# Editing a minibinder against a DUF1919 protein

A phenylalanine stands out on one helix of the target, a DUF1919 domain-containing protein from Gammaproteobacteria. It sits in an aromatic strip flanked by lysines and arginines.

Target sequence: MNRVILFLYRKTLFTFFRFFKKRSYRNKNKEKNITIISSNCIGGCIYNDLGLKFNSPTINLFFEANNYIKFCKNLKYYLNVELIESKNTKTTYPIGILDDIEIHFLHYSNFFEAKKKWDSRKKRVNYEKLFFIMTDRDKCNNTHVTQFLNLPYKNKIFFSSKNININDNSFIYCYKEKGEYISQNFPTFRKYEKYINIIDWINKQ

Starting minibinder, 77 residues: MSLRELARRLTRAFLEFLRYAIEQYNRPRTPEDADDGPHWDPGAPDPGKARPFMSAADIALSVISYLIFLAAILANA

Here is the predicted structure of the unmutated complex.
């Protein structure tokens, strides 16, 4: 799609329809103090659409798949580790280090702002209402999918562009995603809404 | 439903949207805005900064776009 046409669509028609969808979500949603742990920006998009405070540190960032699995396996540990700047990066955005894992603060101008938001948001984590989201981006392989689905958490969703014959209600084959992995605009355009009812998922608890 | 009735319903929906956008644009910024509350859109390109729901330019573009669309509907009514 032409980048100019996509920009105008997002600024006008998409914003108009999102206004009413957000209002519907906010009227229907009964859960206020939830923590969404997300491997990428999907979690932040859900928080925004439901009009909820960011009670999670995983906002506007992403993990490579192996790091995300480590993070989720030992969540309380990693949330008590000090976030340290990775100074020798090849990226235009800051990279943070939590002990042995890296976090890509994709949508942050500098590490100081990223750490400020990370440190404040991690204090709002509600361990009694955890929701986990992962996609097949960022060096994810079939082993990582199995590891994610085997995590001891009740509320998990994995979005995949490929049907790899996994019999698990937490695994969602996104049949309209034609590439090797979930498209880059999957969170921005709320494409996940085609495959799951967000209110049903969040409020089934 | 007639095209005229459809136009009336769409205009009401657009005015609700427009009122909200103007309210958010004119809302005073508070210390809570720096804490990434629901007034901030995390999908914006610069997430480290507080941003209005829609800029003045976004609002103007939306009004113009809707007026063109409405004129097209009414021309066929």
């Amino acid at each position: 799609m032409n980048r100019v046409i996509l920009f105008l669509y997002r600024k006008t028609l998409f914003t108009f329809f999102r206004f009413f969808k957000k209002r519907s979500y906010r009227n229907k949603n009964k859960e206020k103090n939830i923590t969404i742990i997300s491997s990428n920006c999907i979690g932040g998009c859900i928080y925004n659409d439901l009009g909820l405070k960011f009670n999670s540190p995983t906002i506007n960032l992403f993990f490579e798949a192996n790091n995300y699995i480590k993070f989720c396996k030992n969540l309380k540990y990693y949330l008590n580790v000090e976030l340290i700047e990775s100074k020798n990066t090849k990226t235009t955005y800051p990279i943070g280090i939590l002990d042995d894992i890296e976090i890509h603060f994709l949508h942050y101008s500098n590490f100081f702002e990223a750490k400020k938001k990370w440190d404040s948001r991690k204090k709002r984590v509600n361990y009694e209402k955890l929701f986990f989201i992962m996609t097949d981006r960022d060096k994810c392989n079939n082993t990582h999918v199995t590891q994610f689905l085997n995590l001891p958490y009740k509320n998990k969703i994995f979005f995949s562009s490929k049907n790899i014959n996994i019999n698990d209600n937490s695994f969602i084959y996104c049949y309209k995603e034609k590439g090797e992995y979930i498209s880059q605009n999957f969170p921005t355009f709320r494409k996940y809404e085609k495959y799951i009812n967000i209110i049903d998922w969040i409020n089934k608890q | 439903m007639s095209l005229r009735e459809l136009a009336r319903r769409l205009t009401r929906a657009f005015l609700e949207f427009l009122r909200y956008a103007i309210e958010q644009y004119n809302r005073p910024r508070t210390p809570e805005d720096a804490d990434d509350g629901p007034h901030w859109d995390p999908g914006a390109p610069d997430p480290g900064k507080a941003r209005p729901f829609m800029s003045a330019a976004d609002i103007a573009l939306s009004v113009i776009s809707y007026l063109i669309f409405l004129a097209a509907i009414l021309a066929n009514a």

That residue, target Phe16, meets Phe14 and Phe17 of the binder's first helix. The binder's third helix lies against the same target helix, while its second helix and a long loop reach across to target Asn48, Phe54 and Arg121.

All structures and outcomes here are computed, and none has been confirmed by experiment. Each trial edits the parent, meaning the best design so far.

## Trial 1: Gly48 to Tyr, Ser62 to Tyr

What Gly48 to Tyr and Ser62 to Tyr produce is weaker predicted binding. In the parent, loop residue Gly48 grazes target His107 and Glu113, and third-helix Ser62 grazes target Lys11 and Thr12. The variant cannot be placed reliably. The large rings may not fit, though neither can be blamed separately.

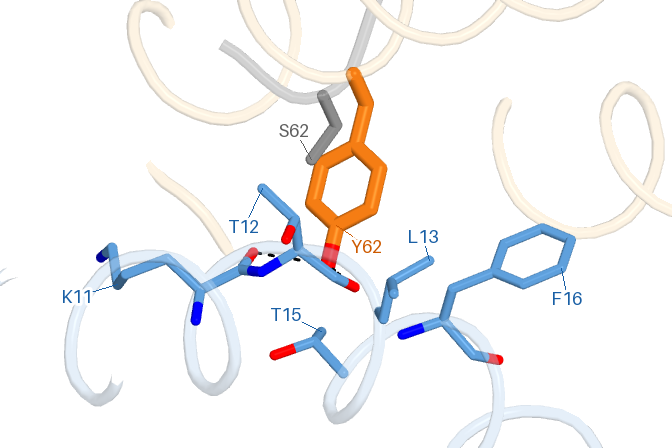
Ser62 to Tyr, with the old side chain gray, the new one orange, and target residues including Lys11 and Thr12 blue. Only one of the repeated predictions is pictured each time, with dashes for its possible hydrogen bonds; the text follows the consensus of the predictions, so the two can differ.

## Trial 2: Glu16 to Asp, Phe17 to Tyr, Pro47 to Leu, Phe53 to Tyr

The binder is modified through Glu16 to Asp, Phe17 to Tyr, Pro47 to Leu and Phe53 to Tyr, and its predicted affinity falls. The parent's Glu16 pairs with target Arg23, Phe17 nestles among target Thr15, Phe16, Phe19 and Phe20, Phe53 rests on target Thr15, and Pro47 makes only light contact. The new pose is uncertain. A shorter acid and buried hydroxyls are plausible costs.

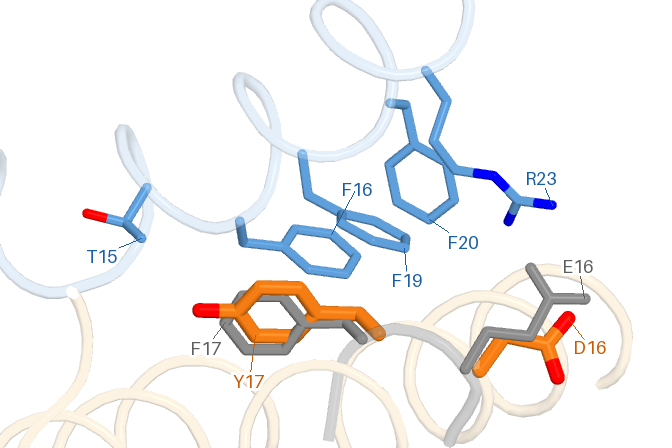
Phe17 to Tyr and Glu16 to Asp beside target Phe16, Phe19, Phe20 and Arg23.

## Trial 3: Gly43 to Asp

If the binder takes on Gly43 to Asp, its engagement with the target is expected to be preserved. The loop glycine only brushes target Arg10, and the aspartate finds no lasting partner, so little seems gained or lost. The parent stays.

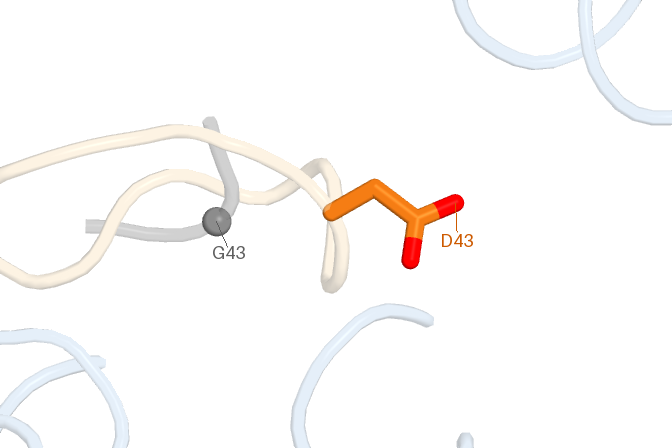
Gly43 to Asp, with the parent laid onto the new pose and no target residue near enough to draw.

## Trial 4: Phe17 to Leu, Tyr20 to Pro, Asp58 to Glu, Ser62 to Asp

Swap in Phe17 to Leu, Tyr20 to Pro, Asp58 to Glu and Ser62 to Asp, and the design ends up a far weaker predicted binder. The parent's Phe17 and Tyr20 cover target Phe19, while Asp58 and Ser62 sit by target Lys11. No dependable pose emerges. Losing aromatic surface could hurt, as could proline, which lacks the backbone NH that a helix uses for hydrogen bonding.

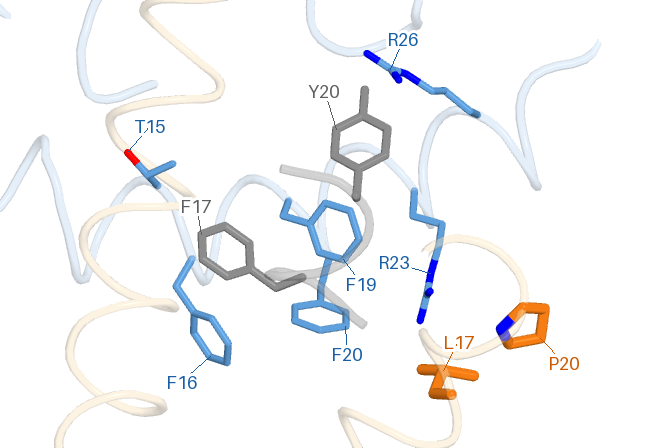
Phe17 to Leu and Tyr20 to Pro, laid onto the parent's pose near target Phe16, Phe19 and Phe20.

## Trial 5: Asp58 to Tyr

Asp58 to Tyr produces weaker modelled binding. This third-helix aspartate lies against target Lys11 and forms a salt bridge with it. The variant's placement is unclear, but neutral tyrosine cannot keep that charge pairing, which may explain the loss.

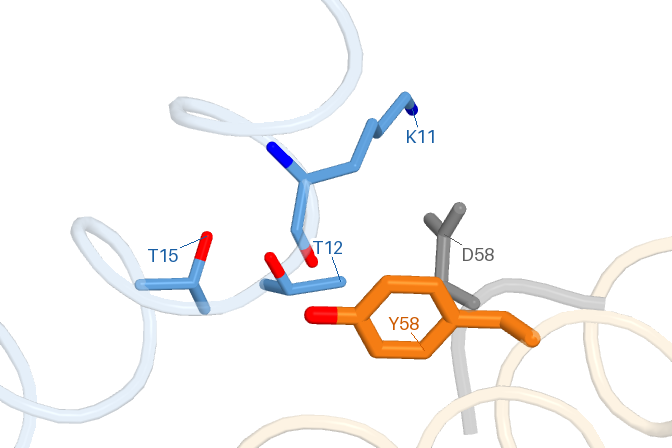
Asp58 to Tyr, laid onto the parent's pose beside target Lys11, Thr12 and Thr15.

## Trial 6: Ser65 to Val

With Ser65 to Val, the binder's computed affinity rises. Both residues merely skim target Thr12 from the third helix, and binder Phe17 loses its contact with target Phe20, so the contacts do not explain the gain. Val65 is carried forward.

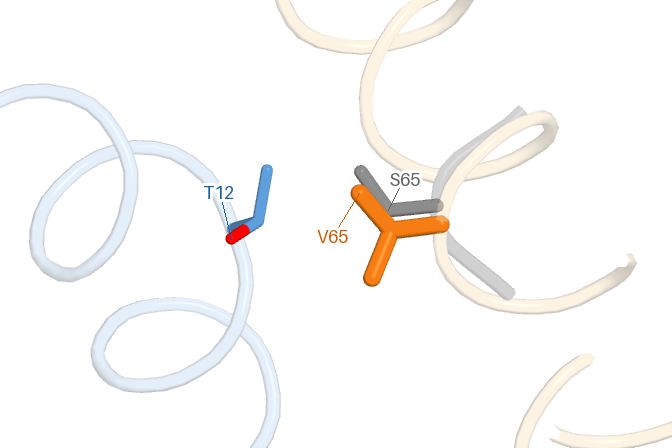
Ser65 to Val next to target Thr12.

## Trial 7: Tyr25 to Ala, Pro38 to Asp

If the binder adopts Tyr25 to Ala and Pro38 to Asp, its engagement is predicted to stay about level. Position 25, on the first helix, has no stable target contact either way. In the loop, Pro38 touches target Asn48 and Gly51, whereas Asp38 forms a salt bridge with target Arg26. Target Arg121 also switches from binder Asp36 to Asp35. These trades appear to cancel, and neither edit is kept.

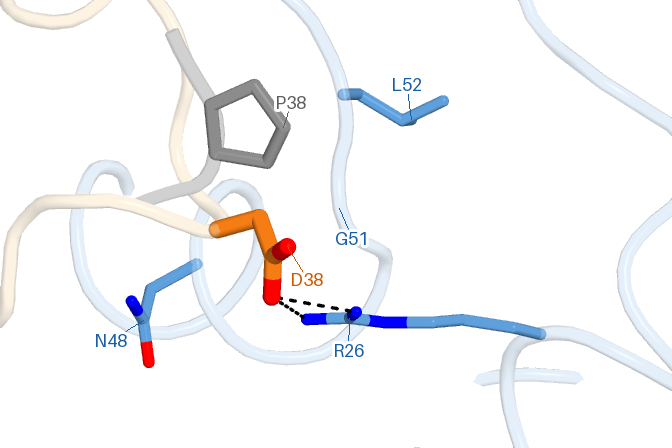
Pro38 to Asp among target Arg26, Asn48, Gly51 and Leu52.

## Trial 8: Pro47 to Asp

Swap in Pro47 to Asp and the design becomes a far stronger predicted binder. The proline rests on target Tyr108, while the aspartate hardly reaches target Glu113, so direct contact offers no explanation. Elsewhere, binder Asp35 takes over target Arg121 from Asp36 and gains a backbone hydrogen bond with target Phe54, and binder Ala13 meets target Phe16. Removing the rigid proline may let the loop settle differently. Asp47 joins the parent.

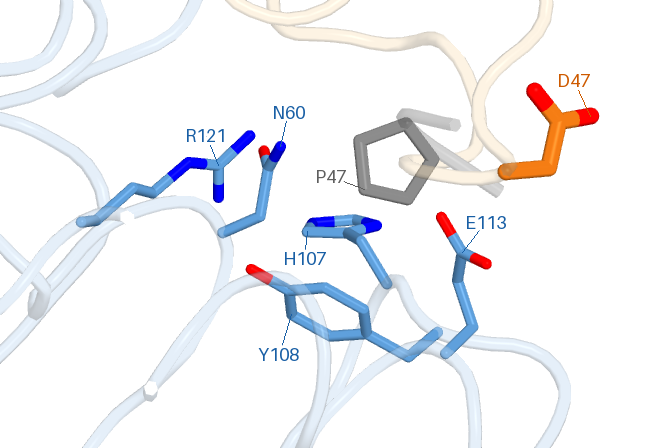
Pro47 to Asp near target His107, Tyr108 and Glu113.

## Trial 9: Asp36 to Tyr

What Asp36 to Tyr produces is essentially unaltered predicted binding. The loop aspartate brushes target Leu52 and Lys53. Tyrosine lies more firmly against Lys53, but binder Val65 and Phe69 leave target Leu13, perhaps offsetting that gain. The parent is unchanged.

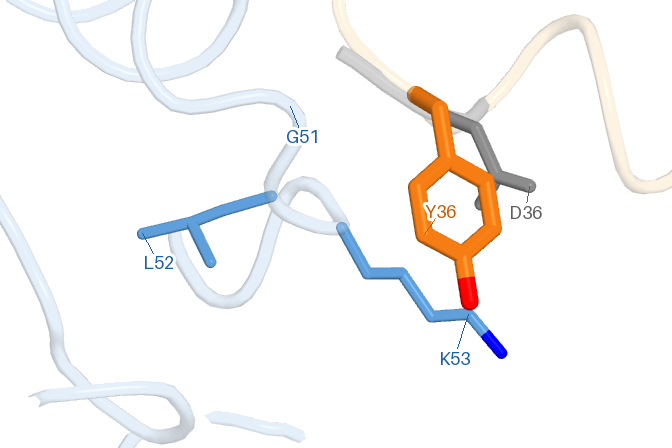
Asp36 to Tyr beside target Gly51, Leu52 and Lys53.

## Trial 10: Ala57 to Arg, Phe69 to Ile

The third helix is modified through Ala57 to Arg and Phe69 to Ile, and predicted affinity rises. Where alanine has no steady contact, the long arginine reaches target Phe7, despite the like charge of nearby target Lys11. Ile69 touches target Leu13 less than phenylalanine does. The loop also shifts, pairing binder Asp36 with target Arg121 and Arg124 while backbone hydrogen bonds are lost. Both edits are kept, and their contributions cannot be separated.

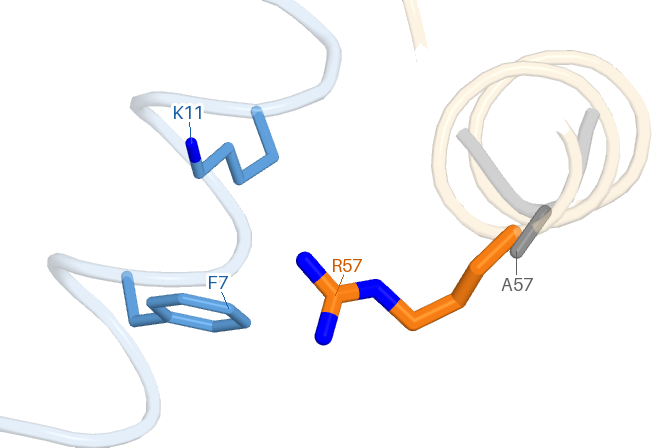
Ala57 to Arg with target Phe7 and Lys11.

## Trial 11: Asp36 to Tyr, Trp40 to Glu, Pro42 to Leu, Gly43 to Asp

If the loop takes on Asp36 to Tyr, Trp40 to Glu, Pro42 to Leu and Gly43 to Asp, engagement is expected to be enhanced. Position 36 gives up target Phe54, Arg121 and Arg124 to lie on Leu52 and Lys53. Glu40 and Asp43 replace glancing contacts with salt bridges, Glu40 to target Lys22 and Asp43 to target Arg10 and Lys11. Leu42 keeps proline's contact with target Cys45 and adds Cys41, Thr188 and a backbone hydrogen bond to His107.

All these edits are carried forward. Tyr36 and Asp43 each make little difference alone in earlier parents, so the gain may come from the other edits or from the combination.

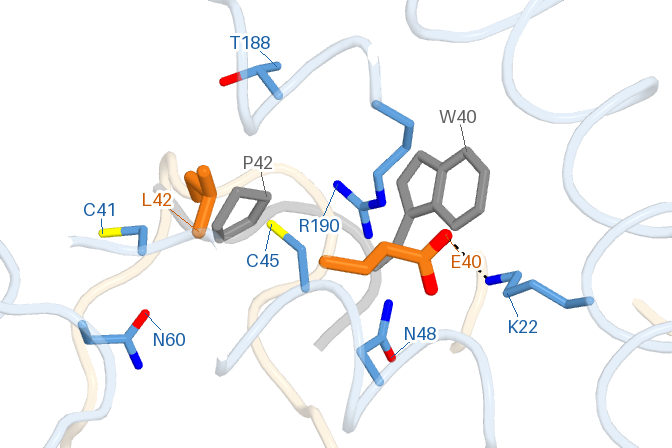
Pro42 to Leu and Trp40 to Glu among target Lys22, Cys41, Cys45, Asn48 and Thr188.

## Trial 12: Ala13 to Lys, Asp35 to Lys, Asp41 to Thr, Gly48 to Glu

Introduce Ala13 to Lys, Asp35 to Lys, Asp41 to Thr and Gly48 to Glu, and modelled binding ends up far weaker. In the parent, Ala13 fits against target Phe16 and Phe20, Asp35 pairs with target Arg121 and Arg124, Asp41 pairs with target Lys11, and Gly48 skims target Lys117. Without a trustworthy pose, crowding at position 13 and repulsion at position 35 remain conjectures.

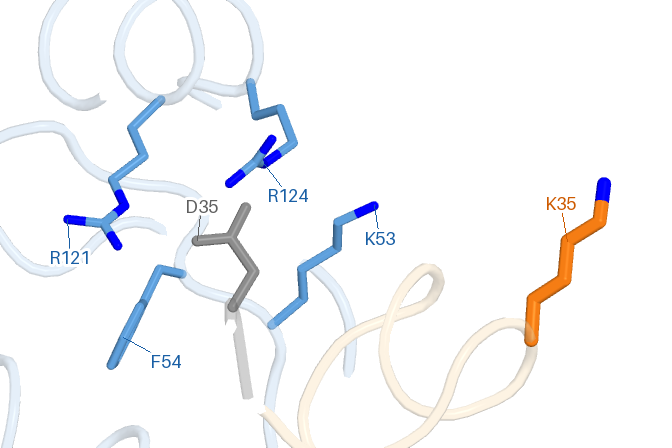
Asp35 to Lys, laid onto the parent's pose near target Phe54, Arg121 and Arg124.

## Trial 13: Gly48 to Glu, Phe53 to Asn

Gly48 to Glu and Phe53 to Asn produce far weaker predicted binding. Neither new loop residue holds a target contact, so the packing of binder Phe53 against target Thr15 and Phe19 disappears. Salt bridges to target Arg10 and Lys53 go too. The missing ring is a likely cause, although the loop may also need glycine's flexibility.

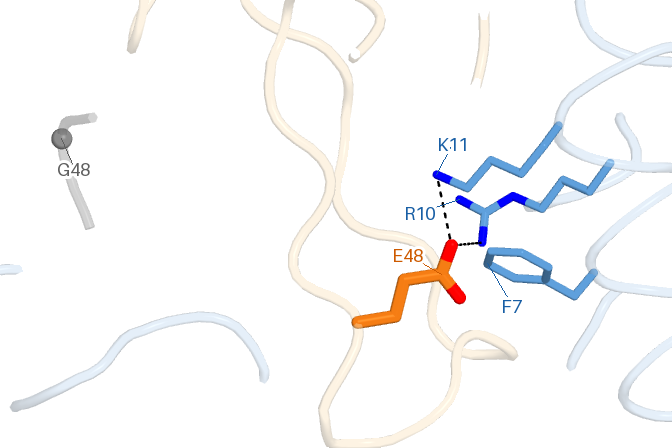
Gly48 to Glu, with the parent laid onto the new pose, near target Phe7, Arg10 and Lys11.

## Trial 14: Asp46 to Ala

The loop is changed through Asp46 to Ala, and computed affinity falls. The aspartate hydrogen-bonds to target Asn60, Tyr108 and the His107 backbone, and pairs with target Arg121. Alanine simply rests against His107 and Tyr108, which suggests that the polar network is what matters here.

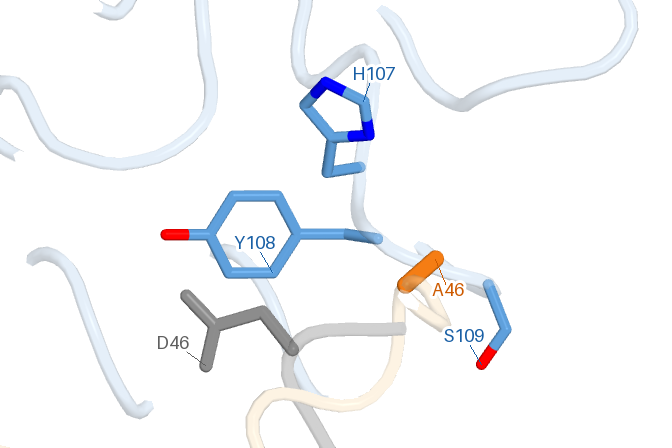
Asp46 to Ala, with the parent laid onto the new pose, beside target His107, Tyr108 and Ser109.

## Trial 15: Tyr36 to Val, Asp58 to Lys

If the binder takes on Tyr36 to Val and Asp58 to Lys, its engagement is predicted to be greatly impaired. Position 36 exchanges target Leu52 and Lys53 for Gly51. Lys58 gains a hydrogen bond to target Thr15 but puts a positive charge against target Lys11, in place of a negative one. Binder Arg57 also loses target Phe7. Repulsion may contribute, although neither edit is tested alone.

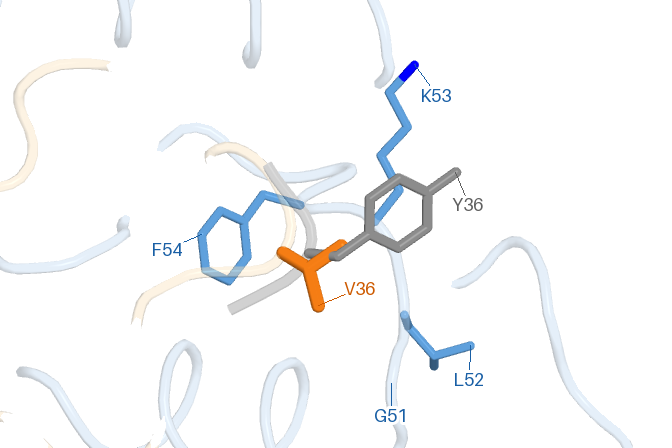
Tyr36 to Val beside target Gly51, Leu52, Lys53 and Phe54.

## The final design and what the target favors

The best design comes from trial 11 and is predicted to bind far better than the start. It carries Tyr36, Glu40, Leu42, Asp43, Asp47, Arg57, Val65 and Ile69.

Final sequence: MSLRELARRLTRAFLEFLRYAIEQYNRPRTPEDADYGPHEDLDAPDDGKARPFMSARDIALSVIVYLIILAAILANA

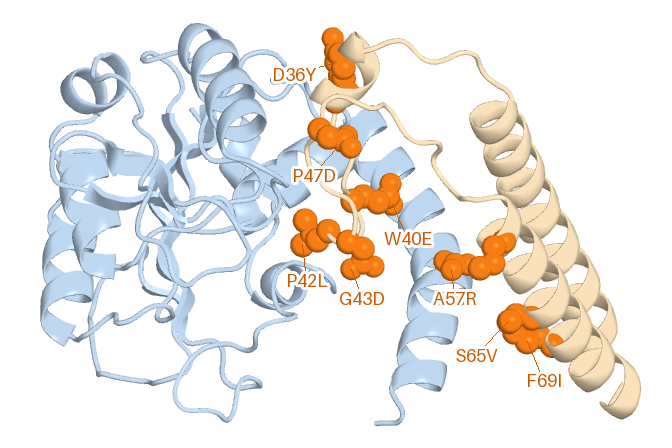
The final complex, with the target pale blue, the binder pale orange and side chains that differ from the start as orange spheres.

The predictions favor nonpolar cover for the target's aromatic helix: a small Ala13, rings at binder positions 14, 17, 20 and 53, and aliphatic side chains at 61 and 65. Binder Tyr36, Leu42 and Arg57 extend the packing, though their support comes from combined edits.

They also favor acids facing the target's basic residues: binder Glu16 at Arg23, Glu40 at Lys22, Asp35 and Asp46 at Arg121, and Asp41, Asp43 and Asp58 around Lys11. Single edits give the clearest support to aspartate at 46, 47 and 58 and to valine at 65.

The changes to avoid are removing the acids at 46 and 58 and, less certainly, placing lysine opposite basic target residues, removing interface rings, putting proline within the first helix, or enlarging Gly48.